# Side-chain replacements in a minibinder against 4-oxalocrotonate tautomerase

The target was 4-oxalocrotonate tautomerase from an unclassified Rhodanobacter.

Target sequence: MPLTLTLTEGVLPKGTEKATFSRLSDCMLKWHGQSENLDLKRNIVGSIHVVPKDHTFSGSMEGPVVFIEWKVPGFAFATREIQQGYIEEATDIVHEASKGKQPKDRIWVNVVHAVDGAWGIAGHALTNAQLTSGAPAA

Starting minibinder sequence: SKKNLSPEERKKIREEIVEAFMKKNGVKKKKDFSAEVRKEIYEAIKKAFGEGANPIYLSYAMFYLFP

This is the structural model for those sequences.
């Protein structure tokens, strides 16, 4: 399940982006009650995109931003409690990591559900039913 | 071998395992399982599926089982 952290250069202290990514990842597992599942943790994949200051915008002006994006099957982030709890805590994690300098209203958290049948991994297009059944044998 | 379990067979096995853990742990709602017990349930399901258990796919089911 891809996690993408995109942020303007200088929003986080240099060298702290990796630790922030790990906290955002662990927070997702915590909200799903899955902090002890190492196989599921291995399925959290992603990237950090540090963007030059002159290539991020708020309106028509250059400005510091943070984008946190999850791509997940439709049965992940499936309850209002999980959605609200994760989004609030993920915002707090980044705000804290910025030493309070990144305003919370400049931190976006979005969950993107893959269309049923379009979870692509290992060259397979998987349905929600295939994923929830434990998928086909190798 | 259990390599070629149907989706229906997998669902029944999961439900039986979850219900057994509910009884063992005195849990009335699946959402009340601790993260540690949810790991034990996952390992039990993985063992029951045997060679048909792919951790890349099976771990996704854990987001589904505990609404």
């Amino acid at each position: 399940m891809p996690l993408t952290l995109t942020l303007t250069e200088g929003v986080l202290p240099k060298g702290t982006e990796k630790a922030t990514f790990s906290r955002l990842s662990d927070c997702m597992l915590k909200w799903h009650g899955q902090s002890e599942n190492l196989d599921l943790k291995r399925n959290i994949v992603g990237s950090i995109h540090v963007v030059p200051k002159d290539h991020t915008f708020s309106g028509s002006m250059e400005g510091p931003v943070v984008f946190i994006e999850w791509k997940v099957p439709g049965f992940a982030f499936a309850t209002r409690e999980i959605q609200q709890g994760y989004i609030e805590e993920a915002t707090d994690i980044v705000h804290e990591a910025s030493k309070g300098k990144q305003p919370k209203d400049r931190i976006w958290v979005n969950v993107v559900h893959a269309v049923d049948g379009a979870w692509g991994i290992a060259g397979h297009a998987l349905t929600n039913a295939q994923l929830t059944s434990g998928a086909p044998a190798a | 071998s259990k390599k070629n379990l149907s989706p229906e067979e997998r669902k029944k096995i999961r439900e039986e395992i979850v219900e057994a853990f509910m009884k063992k742990n005195g849990v009335k709602k699946k959402k009340d399982f601790s993260a540690e017990v949810r790991k034990e349930i996952y390992e039990a399901i993985k063992k029951a599926f045997g060679e048909g258990a792919n951790p890349i796919y099976l771990s996704y089911a854990m987001f589904y089982l505990f609404p």

All structures and binding effects described here were computed, and none was measured.

Variant 1. The replacement F63L, in the binder's third helix, was predicted to improve binding. Phe63 had rested against the target's Met1, Met28, His32, Leu40, Phe75 and Ala76, and leucine kept all but Met28 and Ala76. Since it gained no partners, the smaller branched side chain may simply have fitted this largely hydrophobic pocket more comfortably. This variant became the parent sequence.

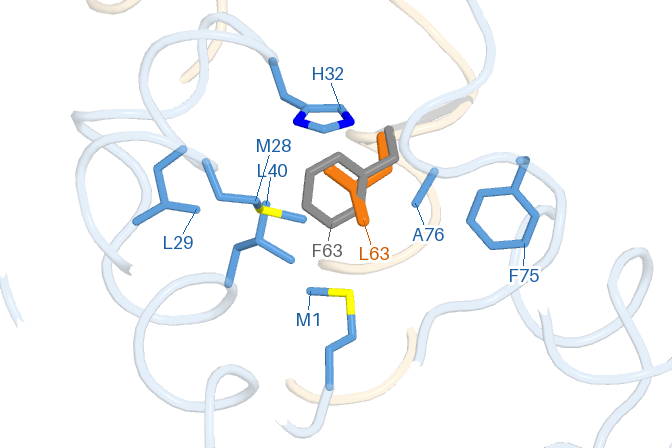
F63L among target residues including Met1, His32, Leu40 and Phe75, with the old side chain gray, the new one orange and the target's residues blue. Dashes in these pictures mark polar contacts in a single prediction; a bond that most other predictions lack is treated as absent in the text.

Variant 2. P7N, in the first helix, was predicted to leave binding about the same. Proline had made no consistent contact, whereas asparagine lay against the target's Ser133 and hydrogen-bonded to it. A bond at the edge of an interface competes with water, which may explain the lack of gain. Pro7 stayed.

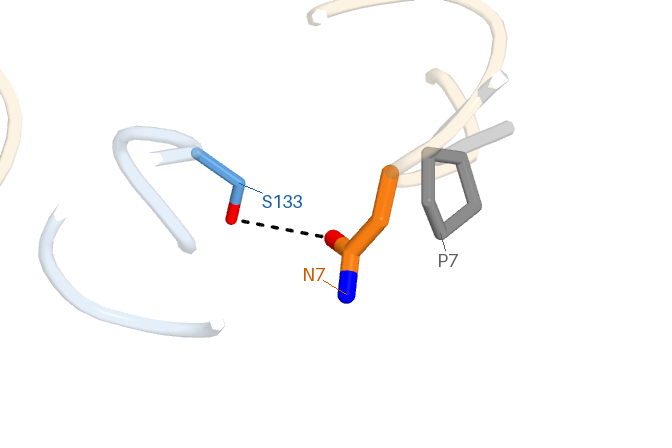
P7N beside the target's Ser133.

Variant 3. Combining K11R, K39N and I56R gave a better predicted binder. In the third helix, Arg56 preserved a backbone hydrogen bond to the target's Asn43 and reached Ile121, as the binder's Tyr60 now also did. In the second helix, Asn39 stayed against the target's Glu36 and added a hydrogen bond to its backbone. Position 11 had no stable contact before or after, and the binder's Met62 lost a backbone hydrogen bond to the target's Gln34. No single replacement could be credited, and all three entered the parent sequence.

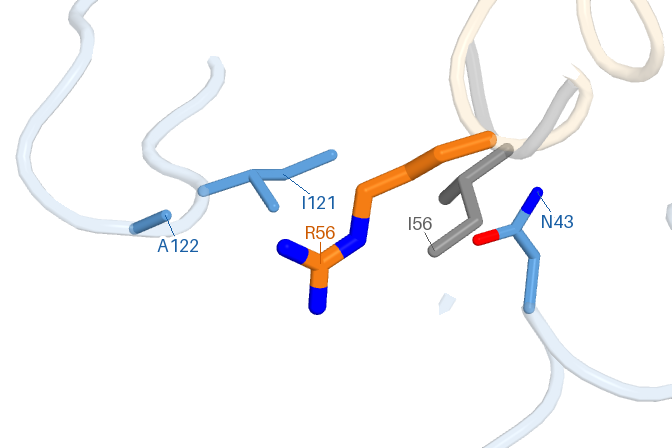
I56R with the target's Asn43, Ile121 and Ala122.

Variant 4. Y42S, in the second helix, was predicted to weaken binding greatly. Tyr42 had covered the target's Asn37 and Asp39 and hydrogen-bonded to Asp39, while serine only grazed Asn37. The binder's Leu58 also left the target's Gly134, although Tyr57 gained Leu131. Serine has a hydroxyl too, but apparently lacked the ring needed to fill the space and carry that group to the carboxylate. Tyr42 was retained.

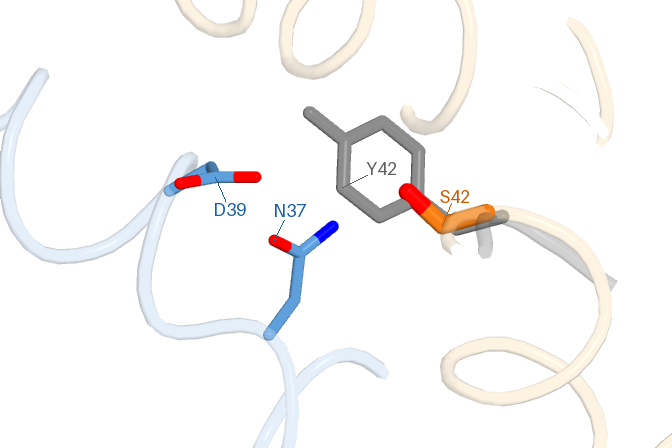
Y42S next to the target's Asn37 and Asp39.

Variant 5. Together, R56F, Y60N and L63S were computed to be highly unfavorable. No reliable bound arrangement emerged, so the new contacts could not be read. In the parent sequence, Tyr60 had hydrogen-bonded to the target's Trp119 and nestled among Met1, Pro73, Phe75 and Leu131, with Leu63 filling the adjoining pocket. Small polar side chains probably left this nonpolar surface poorly covered, though the loss of Arg56 may also have mattered. The variant was dropped.

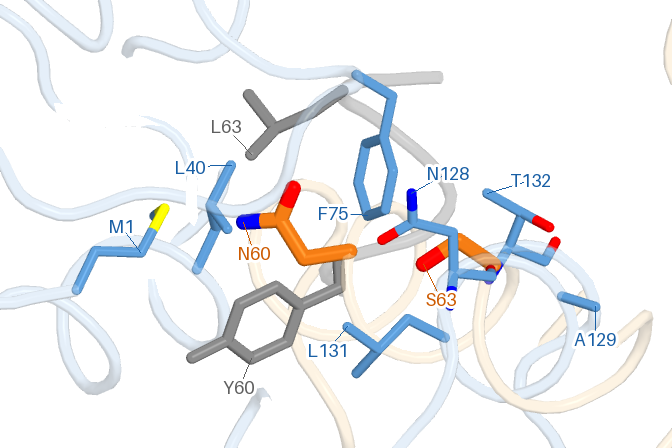
Y60N and L63S overlaid on the parent's pose, near the target's Met1, Leu40, Phe75 and Leu131.

Variant 6. R56L, Y57N and Y64K, all in the third helix, were predicted to impair binding severely. Again the binder could not be placed with confidence. Tyr57 had leaned on the target's Leu126 and Pro136, Tyr64 on Phe75 and Thr132, and Arg56 on Ile121. Exchanging two aromatic rings for an amide and a charged amine plausibly removed too much hydrophobic packing, but the three effects could not be separated. None was kept.

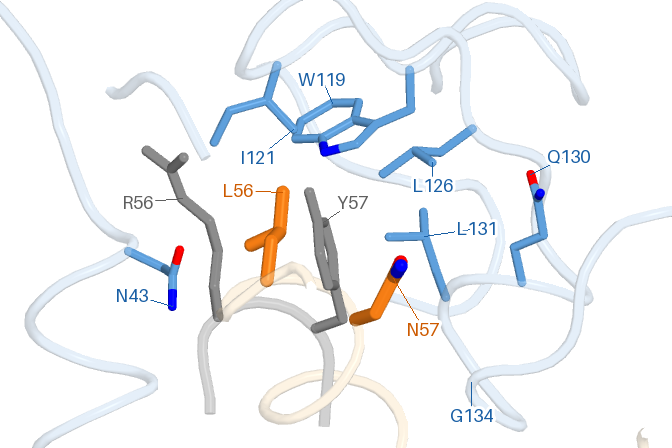
Y57N and R56L near the target's Asn43, Ile121, Leu126 and Leu131.

Variant 7. Pairing L58V with M62Y in the third helix produced a much poorer predicted binder. Val58 hardly reached the target's Gly134, which leucine had covered, while Tyr62 settled on Gln34, which methionine had only brushed. The binder's Arg38 lost the target's His32 and Gly33, and Ala135 traded the binder's Arg10 for Tyr57. The bulky ring may have disturbed Arg38, or the shorter valine may have loosened the fit. The parent sequence stood.

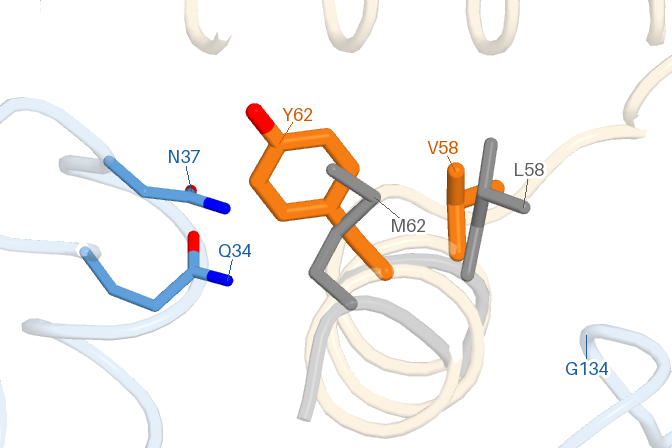
M62Y and L58V with the target's Gln34, Asn37 and Gly134.

Variant 8. P55L and Y64L, at opposite ends of the third helix, were predicted to be harmful together. Leu55 largely lost proline's contact with the target's Asp39, whereas Leu64 still met Phe75 and Thr132. The binder's Tyr57 exchanged the target's Pro136 for Leu131, Tyr60 lost Ile121, and Asn54 gained a backbone hydrogen bond to Gly134. These shifts suggested a slightly reseated helix, perhaps because proline had shaped its first turn. Both replacements were discarded.

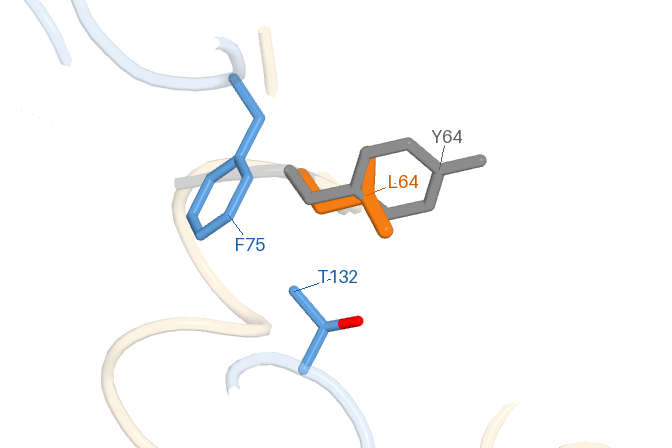
Y64L beside the target's Phe75 and Thr132.

Variant 9. The combination of R56K and M62I was computed to be unfavorable. Lys56 reproduced arginine's contacts with the target's Asn43 and Ile121, and Ile62 pressed on Gln34. Further away, the binder's Arg10 left the target's Ala135, and Asn39 lost its hydrogen bond to Glu36. The contacts at the replaced positions did not explain the decline, and the pair was not adopted.

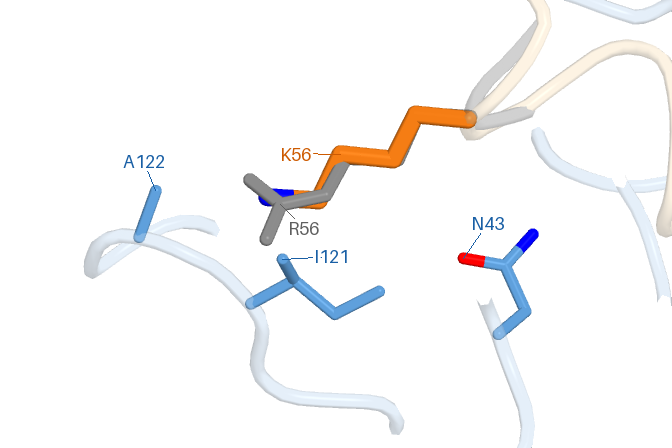
R56K near the target's Asn43, Ile121 and Ala122.

Variant 10. Introducing R38H in the second helix and F66L in the binder's tail was predicted to weaken binding. His38 stayed on the target's Gly33 but hydrogen-bonded to Gln34 instead of the His32 backbone. Leu66 lay more closely against His32 than phenylalanine had. The binder's Lys31 gained a salt bridge to the target's Glu81 and Met62 gained Gln34, while Asn39 lost its bond to Glu36. Arginine's long reach to the backbone may have been worth more than these additions. The parent sequence was unchanged.

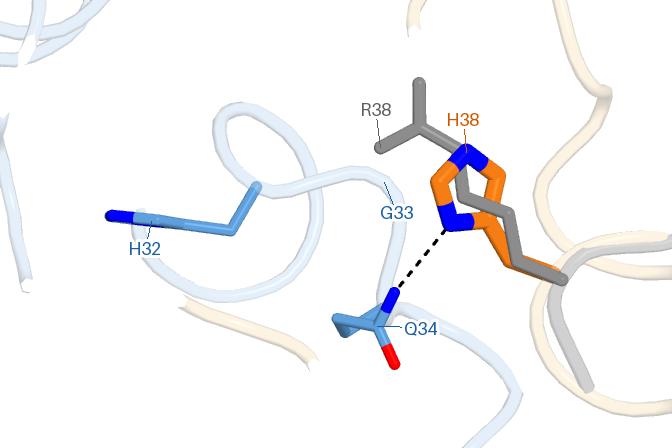
R38H alongside the target's His32, Gly33 and Gln34.

Variant 11. A far poorer predicted binder resulted from S59R, Y60V and A61V in the middle of the third helix. No dependable complex was obtained. Ser59 had fitted against the target's Asp39 and Leu40 while hydrogen-bonding to Asn43, and Ala61 had sat against Thr132. Larger residues may have crowded both sites, while valine was probably too short to fill the space left by Tyr60. Valine also favors helices poorly. All three were rejected.

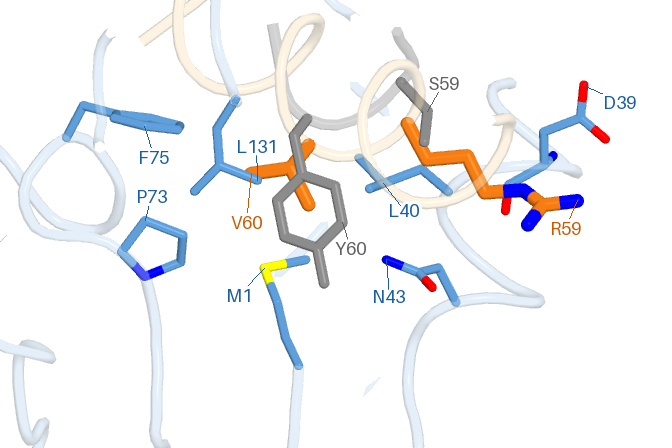
Y60V and S59R among the target's Met1, Asp39, Leu40, Asn43 and Phe75.

Variant 12. I41V, in the second helix, was predicted to be harmless but brought no clear benefit. Neither side chain made lasting contact with the target, so removing one methyl group presumably mattered little to the interface. Ile41 remained.

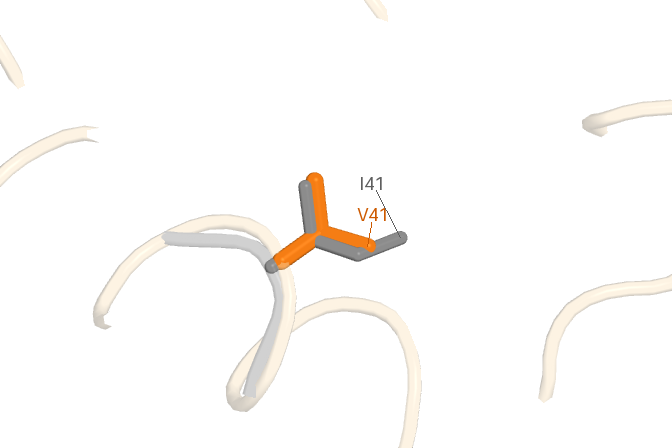
I41V, with no target residue close enough to be drawn.

Variant 13. With Y60M, predicted binding was essentially unchanged. Methionine kept the packing against the target's Met1, Pro73, Trp119 and Leu131, but gave up Asn43, Phe75, Ile121 and the hydrogen bond to Trp119. That bond therefore seemed dispensable. A long hydrophobic side chain apparently sufficed, consistent with the poor predictions for the combinations containing the shorter asparagine or valine. The parent sequence kept Tyr60.

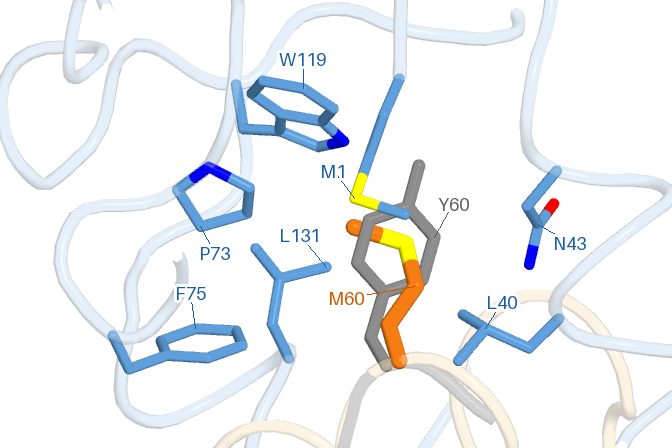
Y60M surrounded by the target's Met1, Pro73, Phe75, Trp119 and Leu131.

Variant 14. A61I with L63M was predicted to impair binding. Ile61 met the target's Thr132 as alanine had, and Met63 regained Met28 and Ala76, the partners of the original phenylalanine. The binder's Tyr57 picked up the target's Ile121, while Arg10 lost Ala135. As in variant 1, reaching more of the pocket at position 63 did not go with a better prediction, although crowding by Ile61 could equally have been responsible. Neither was carried forward.

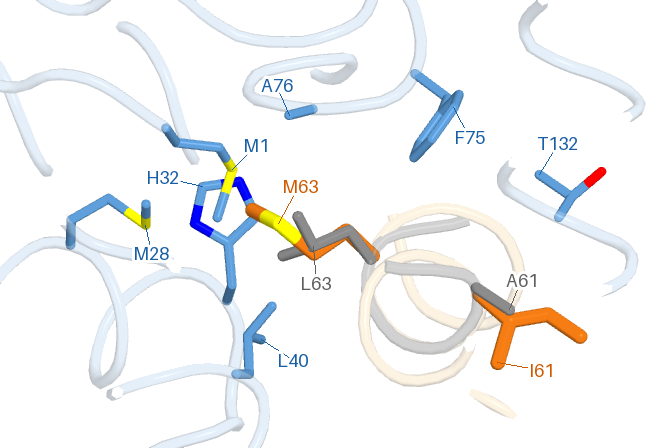
L63M and A61I with target residues including Met28, His32, Ala76 and Thr132.

Variant 15. The single replacement A35Q, in the second helix, was computed to be unfavorable. Alanine had only skimmed the target's loop at Gly33, Ser35 and Glu36. Glutamine lay on Gly33 and hydrogen-bonded to Ser35, including its backbone, while the binder's Asn39 lost its bond to Glu36. The contacts gave no clear reason for the decline, though immobilizing a flexible polar side chain can cost more than its new bonds return. Ala35 was kept.

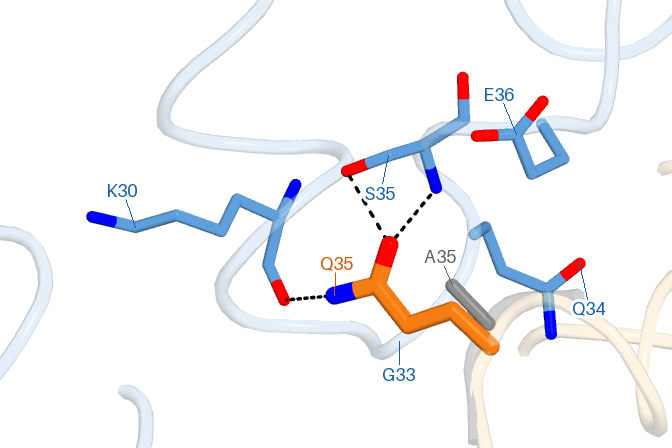
A35Q by the target's Gly33, Gln34, Ser35 and Glu36.

Variant 16. R14Q in the first helix and P67Q at the binder's C-terminus were together predicted to strengthen binding. Gln14 maintained arginine's hydrogen bonds to the backbone of the target's Thr132 and Ser133. Gln67 bonded to the Phe75 backbone, whereas proline had only brushed Thr79 and Ile82. The binder's Arg10 and Arg11 both closed onto the target's Ser133, and Arg11 bonded to the Ala129 backbone. The benefit could have come from a closer first helix, an anchored tail or both. Asn39 again lost its bond to the target's Glu36, suggesting that this bond was not essential. This variant became the parent sequence.

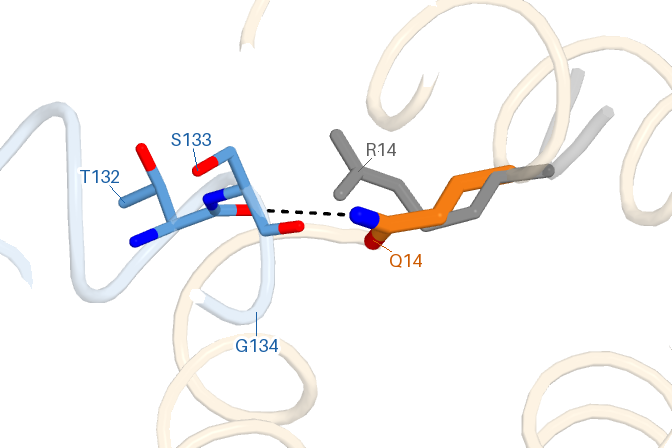
R14Q beside the target's Thr132, Ser133 and Gly134.

Variant 17. V27I, in the loop between the first two helices, was computed to be neutral. Neither valine nor isoleucine engaged the target consistently, so the extra methyl group probably had nothing to add. It was not taken up.

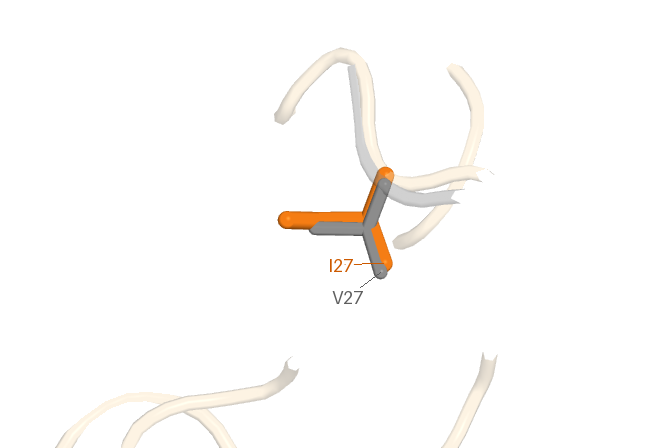
V27I, with no target residue within drawing range.

Variant 18. P7D was predicted to make little difference to binding. Aspartate rested on the target's Ser133 and hydrogen-bonded to it, where proline had made only glancing contact. As with asparagine in variant 2, this peripheral bond appeared to be worth little, and Pro7 stayed.

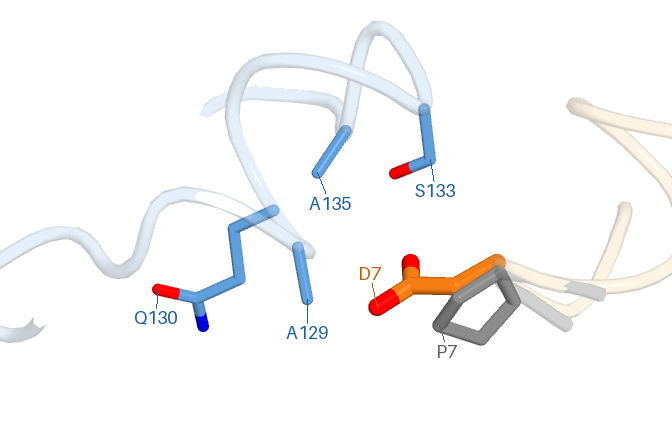
P7D near the target's Ala129, Gln130, Ser133 and Ala135.

The best design was variant 16, carrying K11R, R14Q, K39N, I56R, F63L and P67Q. It was a far better predicted binder than the starting design, and its interface was modelled with confidence.

Final sequence: SKKNLSPEERRKIQEEIVEAFMKKNGVKKKKDFSAEVRNEIYEAIKKAFGEGANPRYLSYAMLYLFQ

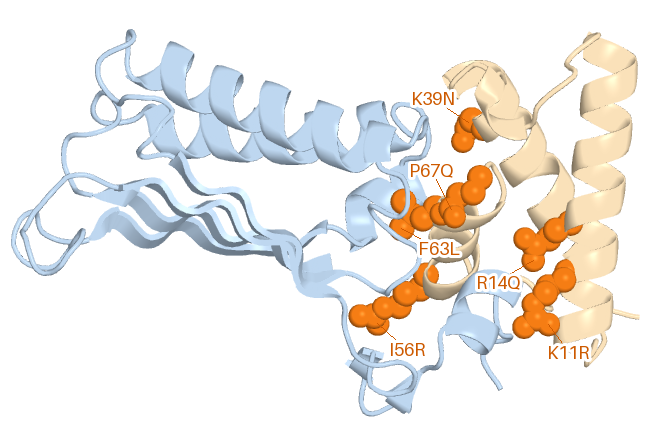
The final complex, with the target pale blue, the binder pale orange and the side chains that differ from the start as orange spheres.

The predictions favored a binder whose third helix covered the target's hydrophobic surface around Met1, Leu40, Pro73, Phe75, Trp119 and Leu131. Binder position 60 suited a large hydrophobic side chain, either tyrosine or methionine, and position 63 suited leucine better than phenylalanine. The best design flanked these with Tyr57, Leu58 and Tyr64, and kept Ser59 and Ala61 small, although those positions were varied only in combinations.

Around this core, the predictions favored the binder's Tyr42 against the target's Asp39, which also formed a salt bridge with the binder's Lys46. Arg56 reached the target's Ile121, while Arg11, Gln14, Arg38 and Gln67 hydrogen-bonded to the target's backbone, though their individual contributions remained unresolved.

The predictions argued against shortening the binder's Tyr42 to serine, enlarging Ala35 to glutamine, and combinations that put small or polar residues in place of the third helix's large hydrophobic ones. Added hydrogen bonds at position 7 and conservative replacements away from the target offered no clear predicted gain.